# Mutations in a minibinder against tRNA-specific adenosine deaminase 2

Target, tRNA-specific adenosine deaminase 2: MEAKAGPTAATDGAYSVSAEETEKWMEQAMQMAKDALDNTEVPVGCLMVYNNEVVGKGRNEVNQTKNATRHAEMVAIDQALDWCRRRGRSPSEVFEHTVLYVTVEPCIMCAAALRLMRIPLVVYGCQNERFGGCGSVLDIASADLPSTGKPFQCTPGYRAEEAVEMLKTFYKQENPNAPKSKVRKKECHKS

Starting binder, 86 residues: QRRRRRREEREEEEEYLEELRRDHEEDFKAMAEWMKRMKEFFRRSSGRNSREVDEFFREMDKIMAATQKMAEEYFEELEEEERRKR

Predicted structure:
């Protein structure tokens, strides 16, 4: 049963994480993304926070990946598992009270991993139009998947335009001819 | 020239869909490798609680399969929509 440490089950439309906590942790995630950009890495920042403590940090450490968020979230989860191991804590008890703050919408497979780990809330910046699993391509976060993991709540849009600009800057400097992020439009026959 | 432009646009859309599907398949492979590492981590860490570990592994397999199915259905729908425009 959910304890009183950290976020509580949403009282509709609002998860218990305050605006101040959201600002604090998303600012750090945004700074991680900026640091990645400065090092010619995909600018995604990802933090897992349990009981006001960062238990996992992810930054995409490879220079080229088409899925902007995949590596960062996997790194963050791996670190959080190590944090649990070092402290003799049960991953299920820790993750069920952990919030993920990430600058880019988790991809489909990362959303599946987050459901598996039973994280209750993900706060994210911009949409992931090519790979997004929290509504852009598929909504794995809330999908009715029989007997697997736990659906999670998403709070999208935090400083989304800044997050988009970092991604655009990265893909322009890394490969000026790289495919741009495009949502396939439903305007049809003239195409 | 109009027919050539339409053909070029259609070929670009088909190429985009093929590339997108391939990119998702690569992401799926990366997740599968990550899940192998997770299984090893839990096998080493669990000590004597093998029932919970077995249940977790079954849950991993189920969510992976369900997610793959949803993604495959998504791409099949996109490809059918592109086919109908012809």
């Amino acid at each position: 049963m959910e304890a009183k440490a950290g976020p509580t089950a949403a009282t509709d439309g609002a998860y218990s994480v305050s605006a101040e906590e959201t600002e604090k942790w998303m600012e750090q995630a945004m700074q991680m993304a900026k640091d990645a950009l400065d090092n010619t890495e995909v600018p995604v920042g990802c933090l897992m926070v349990y009981n006001n403590e960062v238990v996992g940090k992810g930054r995409n450490e490879v220079n080229q990946t088409k899925n902007a968020t995949r590596h960062a979230e996997m790194v963050a989860i791996d670190q959080a598992l190590d944090w649990c191991r070092r402290r003799g804590r049960s991953p299920s008890e820790v993750f069920e009270h952990t919030v993920l703050y990430v600058t880019v919408e988790p991809c489909i497979m990362c959303a599946a991993a987050l459901r598996l780990m039973r994280i209750p809330l993900v706060v994210y910046g911009c949409q992931n139009e090519r790979f997004g699993g929290c509504g852009s391509v598929l909504d794995i976060a809330s999908a009715d998947l029989p007997s697997t993991g736990k659906p999670f709540q998403c709070t999208p849009g935090y400083r989304a335009e800044e997050a988009v600009e970092m991604l655009k800057t990265f893909y322009k400097q890394e490969n000026p001819n790289a495919p741009k992020s495009k949502v396939r439009k439903k305007e049809c026959h003239k195409s | 020239q109009r027919r050539r432009r339409r053909r070029e646009e259609r070929e670009e859309e088909e190429e985009y869909l093929e590339e997108l599907r391939r990119d998702h398949e690569e992401d799926f492979k990366a997740m599968a490798e990550w899940m192998k590492r997770m299984k090893e981590f839990f096998r080493r860490s669990s000590g004597r609680n093998s029932r919970e570990v077995d249940e977790f592994f079954r849950e991993m397999d189920k969510i992976m399969a369900a997610t793959q199915k949803m993604a495959e259905e998504y791409f099949e729908e996109l490809e059918e929509e592109e086919r109908r425009k012809r």

The binder's two helices lie across a largely hydrophobic site formed by the target's helical residues Met74, Leu81, Met109, Ala112, Ala113 and Leu116 and its loop residues Phe131, Val137, Leu138 and Ile140. Target Arg70, Asp78 and Arg130 offer charged partners.

All structures and binding outcomes here are computed, and none has been measured. Each mutant is made from, and compared with, the template, meaning the best design so far.

## Met31→Phe

Binder Met31, in the first helix, rests against target Met74, Met109 and Ala113. The binder is altered by Met31→Phe, and its predicted grip is thereby tightened.

The ring keeps these partners and adds target Ala112, suggesting that a larger, stiffer side chain fills the space better. The mutant becomes the template.

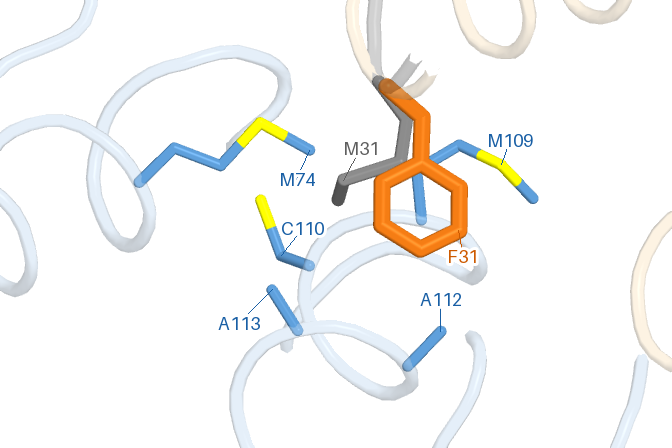
Met31→Phe beside target Met74, Met109, Ala112 and Ala113, with the old side chain gray, the new one orange and target residues blue. Only one of the repeated predictions is pictured each time, with dashes for its possible hydrogen bonds; the text goes by what most predictions agree on, which may be fewer bonds.

## Trp34→Leu

Binder Trp34, a turn further along, touches target Met74, Ile77, Ala113, Leu116 and Met117 and hydrogen-bonds to Asp78. In predicted binding, the Trp34→Leu mutant is severely impaired.

Leucine reaches only target His71 and Met74, the binder shifts, and its Phe31 leaves target Ala112 and Ala113. The broad indole and its hydrogen-bond donor probably anchor this helix. Trp34 stays.

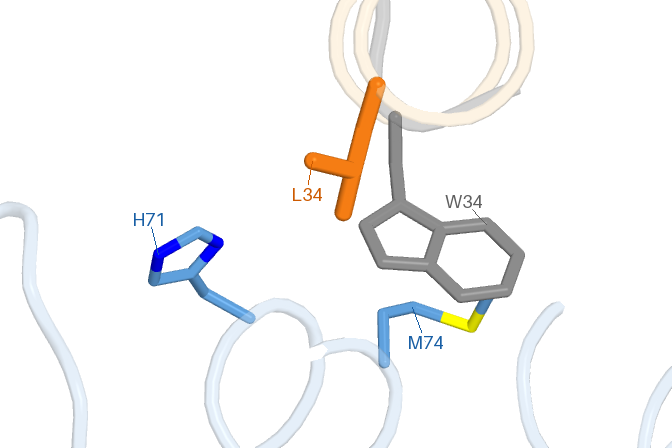
Trp34→Leu near target His71 and Met74, with the old binder laid onto the new pose.

## Met70→Ala

Binder Met70, in the second helix, covers target Leu138 and Ile140. Met70→Ala is predicted to render the binder far less potent at binding.

The mutant cannot be placed reliably on the target, so its contacts are unknown. A methyl group is plausibly too small to cover this hydrophobic loop. The mutation is dropped.

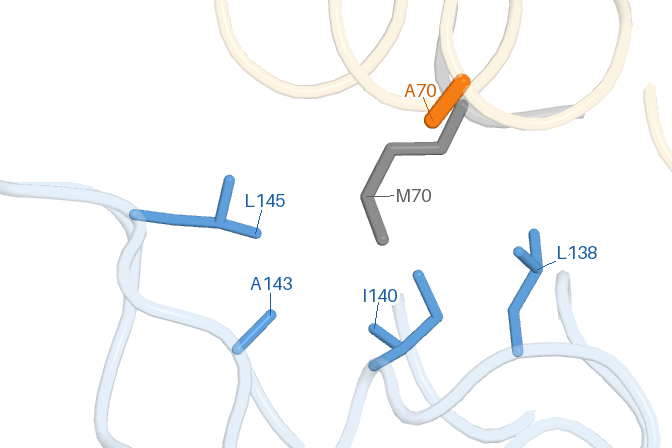
Met70→Ala laid onto the earlier design's pose, near target Leu138, Ile140, Ala143 and Leu145.

## Thr67→Leu

Binder Thr67, also in the second helix, contacts target Met109. Thr67→Leu improves computed binding.

Leucine instead meets target Ile108, Ala112 and Ile140. Replacing a small, hydroxyl-bearing side chain with a longer hydrocarbon likely suits these nonpolar surroundings, outweighing contacts lost elsewhere. Leu67 joins the template.

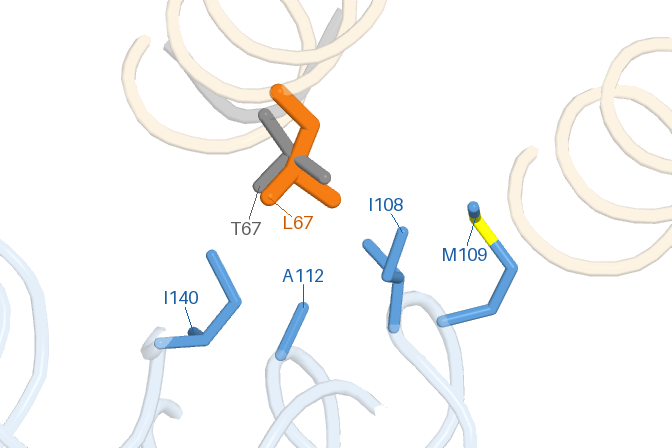
Thr67→Leu among target Ile108, Met109, Ala112 and Ile140.

## Glu14→Leu, Tyr16→Asp and Glu59→Gln

Binder Glu14 has no stable target partner, Tyr16 grazes target Arg130, and Glu59 touches target Thr148 and hydrogen-bonds to the Gly149 backbone. The three mutations together give a much worse predicted binder.

Leu14 still finds no steady partner, Asp16 forms salt bridges with target Lys182 and Lys186, and Gln59 adds target Ser147 to its existing contacts. These contacts do not explain the loss, and no single mutation can be blamed. The set is discarded.

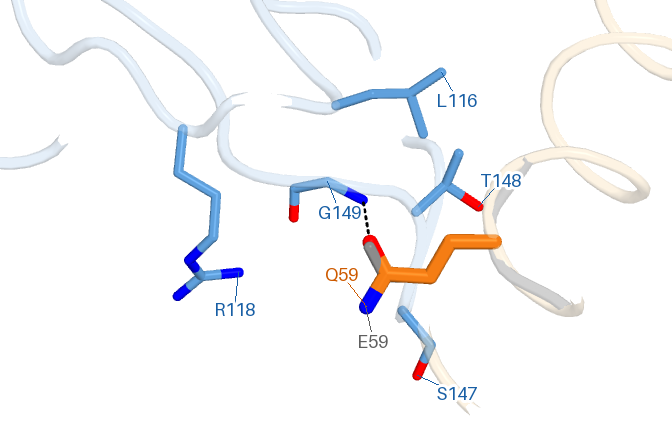
Glu59→Gln near target Arg118, Ser147, Thr148 and Gly149.

## Asp27→Leu, Glu59→Gln and Ile63→Met

Binder Asp27 lies against target Met109, Glu59 engages target Thr148 and Gly149, and Ile63 touches target Ala112, Leu116 and Thr148. The expected consequence of the three mutations is strengthened binding.

Leu27 settles against target Cys107, Ile108 and Phe131. Gln59 hydrogen-bonds to the target backbone at both Ser147 and Gly149, while Met63 adds target Arg115, Ile140 and Leu145. Binder Phe31 and Trp34 give up some packing. Removing a charge from a nonpolar patch and extending side-chain reach may both help, but the contributions cannot be separated. All three mutations enter the template.

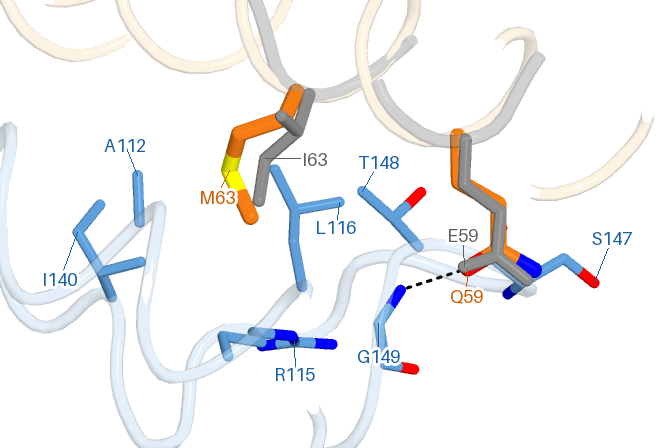
Ile63→Met and Glu59→Gln with target Ala112, Arg115, Leu116, Ile140 and Ser147 to Gly149.

## Phe41→Tyr

Binder Phe41, late in the first helix, leans on target Leu81. When the binder is altered by Phe41→Tyr, its modelled grip stays about as it was.

Tyrosine keeps the contact and adds a hydrogen bond to the Leu81 backbone, which may merely replace one with water. The template retains Phe41.

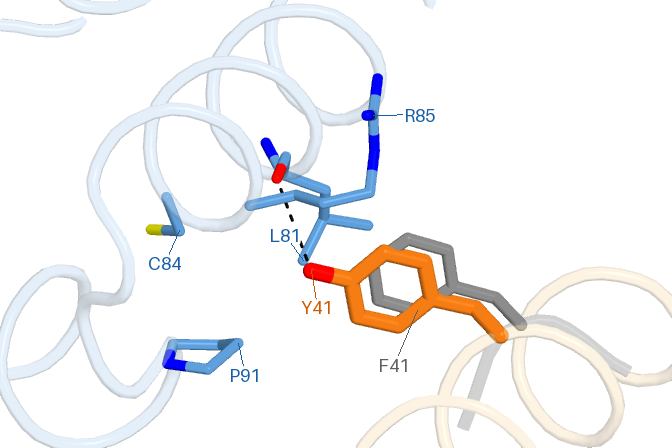
Phe41→Tyr beside target Leu81, Cys84, Arg85 and Pro91.

## Glu33→Gln

Binder Glu33, in the first helix, only brushes target Thr69. In computed binding, the Glu33→Gln mutant is essentially unchanged.

Glutamine skims target Asn67 and Thr69, so the position seems too peripheral for its charge to matter. Glu33 stays.

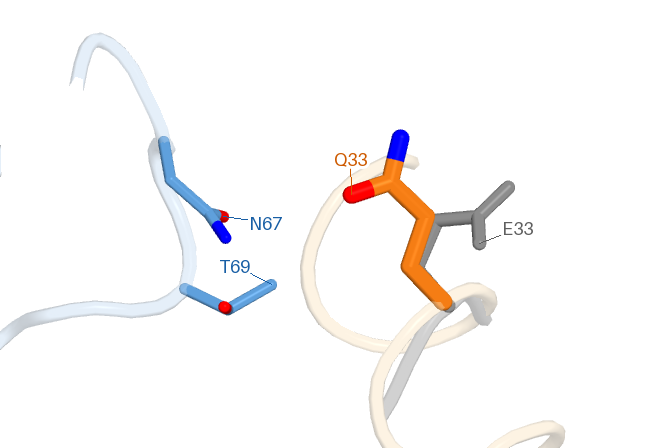
Glu33→Gln near target Asn67 and Thr69.

## Tyr16→Asp, Phe41→Tyr and Met64→Leu

In this template, binder Tyr16 hydrogen-bonds to target Arg130, Phe41 touches target Leu81, and Met64 has no lasting target contact. The three mutations are predicted to leave the binder about as potent at binding as before.

Asp16 makes only glancing contacts, Tyr41 again bonds to the target backbone at Leu81, and Leu64 remains unengaged. Binder Asp23 loses its salt bridge to target Arg130. These changes may be minor or may cancel, and none is kept.

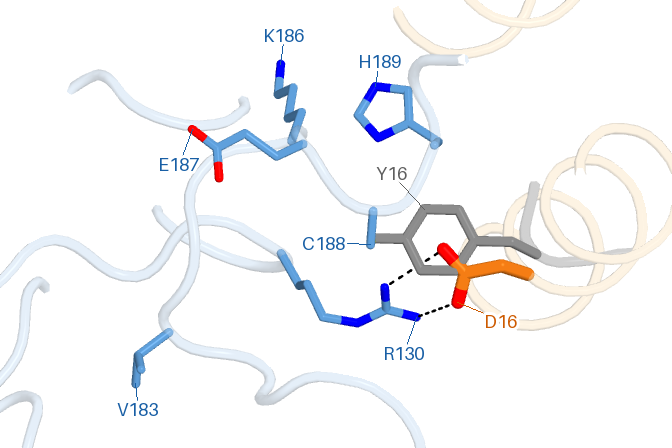
Tyr16→Asp near target Arg130, Lys186, Cys188 and His189.

## Ala66→Leu

Binder Ala66, in the second helix, contacts target Leu145. Ala66→Leu does not appreciably move predicted binding.

Leucine also reaches target Thr148, but perhaps buries too little additional surface on this loop to matter. The template keeps Ala66.

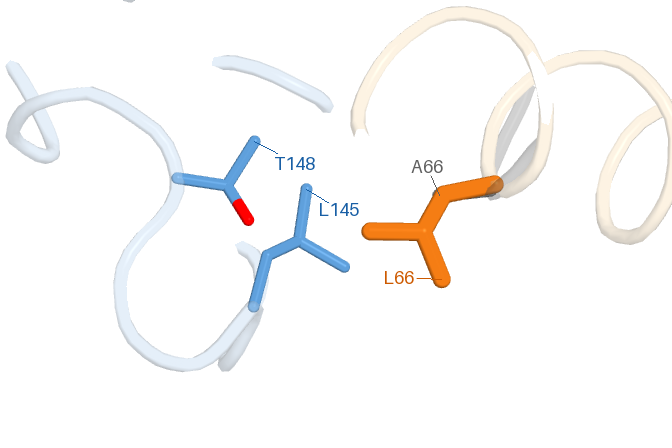
Ala66→Leu beside target Leu145 and Thr148.

## Tyr16→Asp

Binder Tyr16, hydrogen-bonded to target Arg130, is now mutated alone. Tyr16→Asp brings no clear change in modelled binding.

Asp16 forms a salt bridge with target Arg130 as binder Asp23 loses its own, apparently an even trade. Tyr16 stays. Since Asp16 is tolerated and Gln59 is already in the template, suspicion for the earlier large loss falls on Glu14→Leu, although it is not tested alone and the templates differ.

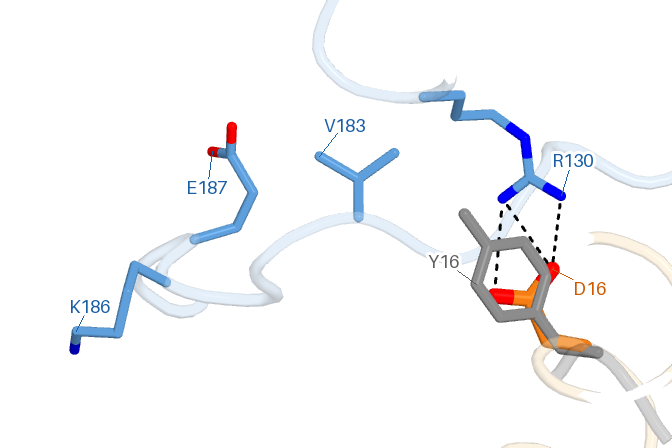
Tyr16→Asp with target Arg130, Val183, Lys186 and Glu187.

## Ser45→Glu

Binder Ser45, at the end of the first helix, has no consistent target partner. The computed consequence of Ser45→Glu is preserved binding.

Glutamate reaches target Arg85 without forming a salt bridge, and such an outlying contact probably adds little. The template is unchanged.

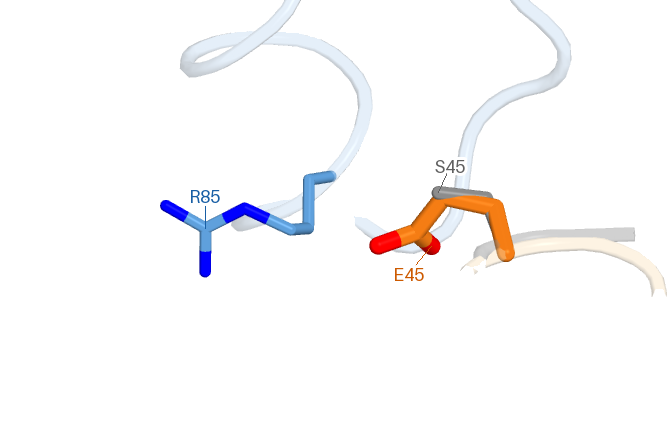
Ser45→Glu next to target Arg85.

## Arg4→Ala

Binder Arg4 sits near the amino terminus, away from the target. With Arg4→Ala, the binder's predicted grip remains much the same.

Alanine likewise makes no steady contact, as befits a position outside the interface. Arg4 is retained.

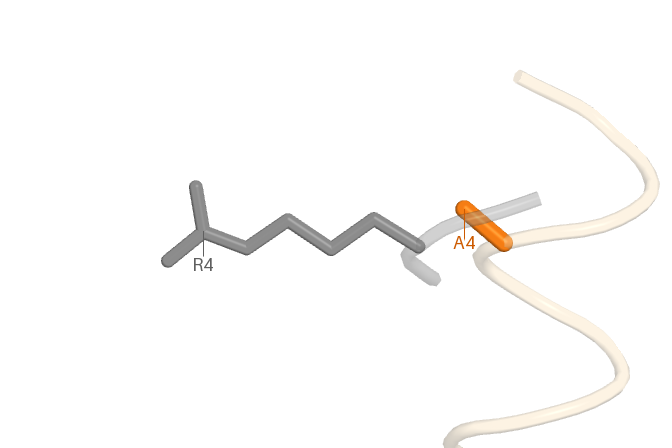
Arg4→Ala, with no target residue close enough to be drawn.

## Lys62→Ala

Binder Lys62, in the second helix, lightly touches target Pro146, Ser147 and Thr148. In expected binding, the Lys62→Ala mutant is about level with the template.

Alanine just grazes target Thr148, suggesting that the long lysine contributes little. The mutation is not carried forward.

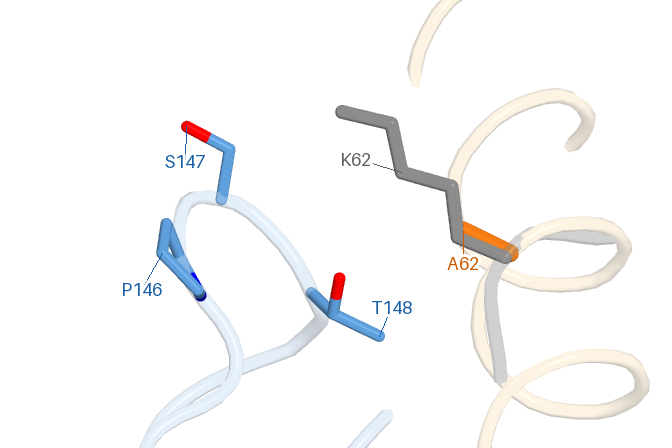
Lys62→Ala beside target Pro146, Ser147 and Thr148.

## Met70→Leu

Binder Met70 still rests on target Leu138 and Ile140. Met70→Leu is predicted to render the binder neither clearly more nor less potent at binding.

Leucine holds target Leu138 but loses Ile140. Set against the large loss with alanine, this implies a need for hydrophobic bulk rather than for methionine itself. Met70 stays.

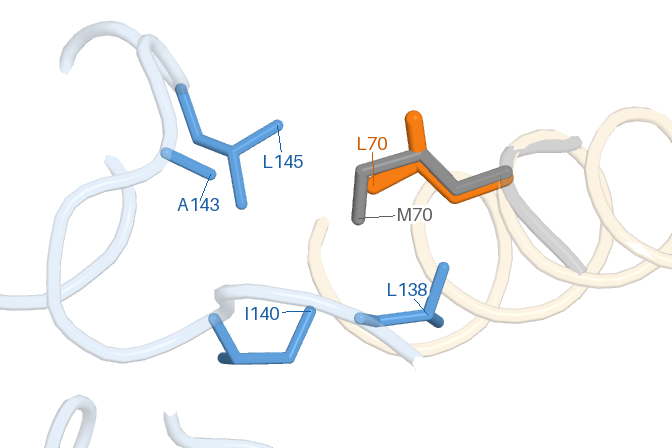
Met70→Leu near target Leu138, Ile140, Ala143 and Leu145.

## Tyr16→Asp, Lys36→Arg and Ala71→Thr

Binder Tyr16 hydrogen-bonds to target Arg130, Lys36 has no stable target contact, and Ala71 brushes target Leu138. Together, the three mutations hardly move computed binding.

Asp16 pairs with target Arg130, Arg36 stays unengaged, and Thr71 skims target Ile108 and Leu138, while binder Phe28 loses contact with Ile108. The mutated positions probably bear little of the interface. The set is not adopted.

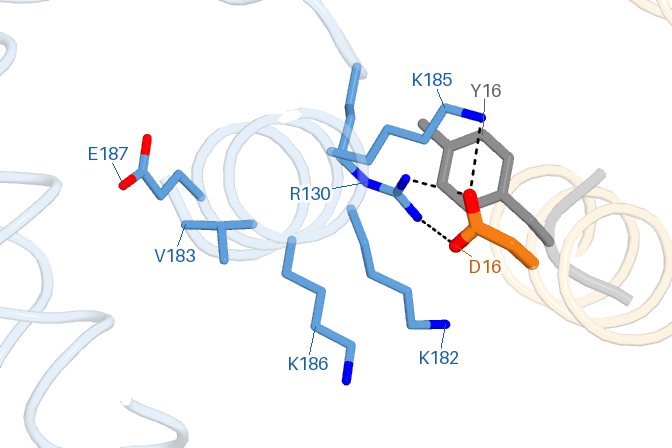
Tyr16→Asp near target Arg130, Lys182, Lys185 and Lys186.

## The final design

The best design carries Asp27→Leu, Met31→Phe, Glu59→Gln, Ile63→Met and Thr67→Leu. It is predicted to bind far better than the starting binder, with a confidently modelled interface.

Final sequence: QRRRRRREEREEEEEYLEELRRDHEELFKAFAEWMKRMKEFFRRSSGRNSREVDEFFRQMDKMMAALQKMAEEYFEELEEEERRKR

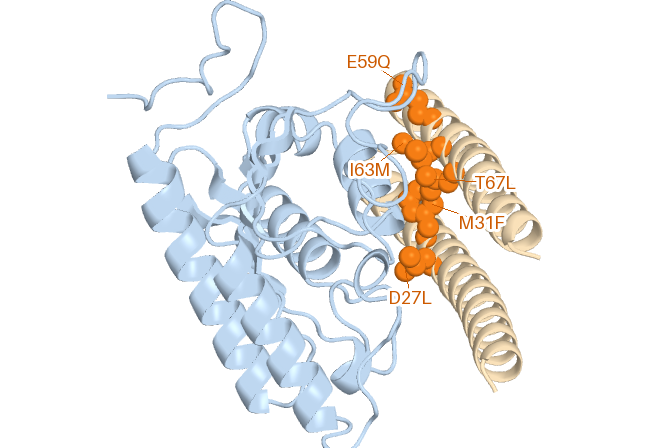
The whole final complex, with the target pale blue, the binder pale orange and side chains that differ from the start as orange spheres.

## What the target wants from a binder

The predictions favor a broad hydrophobic face spanning both binder helices. On the first, they favor aromatic rings over the target's helices: Phe31 against target Met109, Ala112 and Leu116, and Trp34 against target Met74, Ala113, Leu116 and Met117. On the second, they favor leucine at 67, against target Ala112 and Ile140, and methionine or leucine at 70, over target Leu138.

Binder Leu27, Gln59 and Met63 are favored as a group. They supply a nonpolar side chain near target Ile108 and Phe131, an amide that bonds to the target backbone at Ser147 and Gly149, and a long, flexible hydrophobe bridging the target's helix and loop.

The changes to avoid are shrinking binder Trp34 to leucine or Met70 to alanine and, less certainly, placing leucine at position 14. Extra contacts or altered charges at the margins, as at binder positions 16, 33, 41, 45, 62 and 66, bring no clear predicted gain.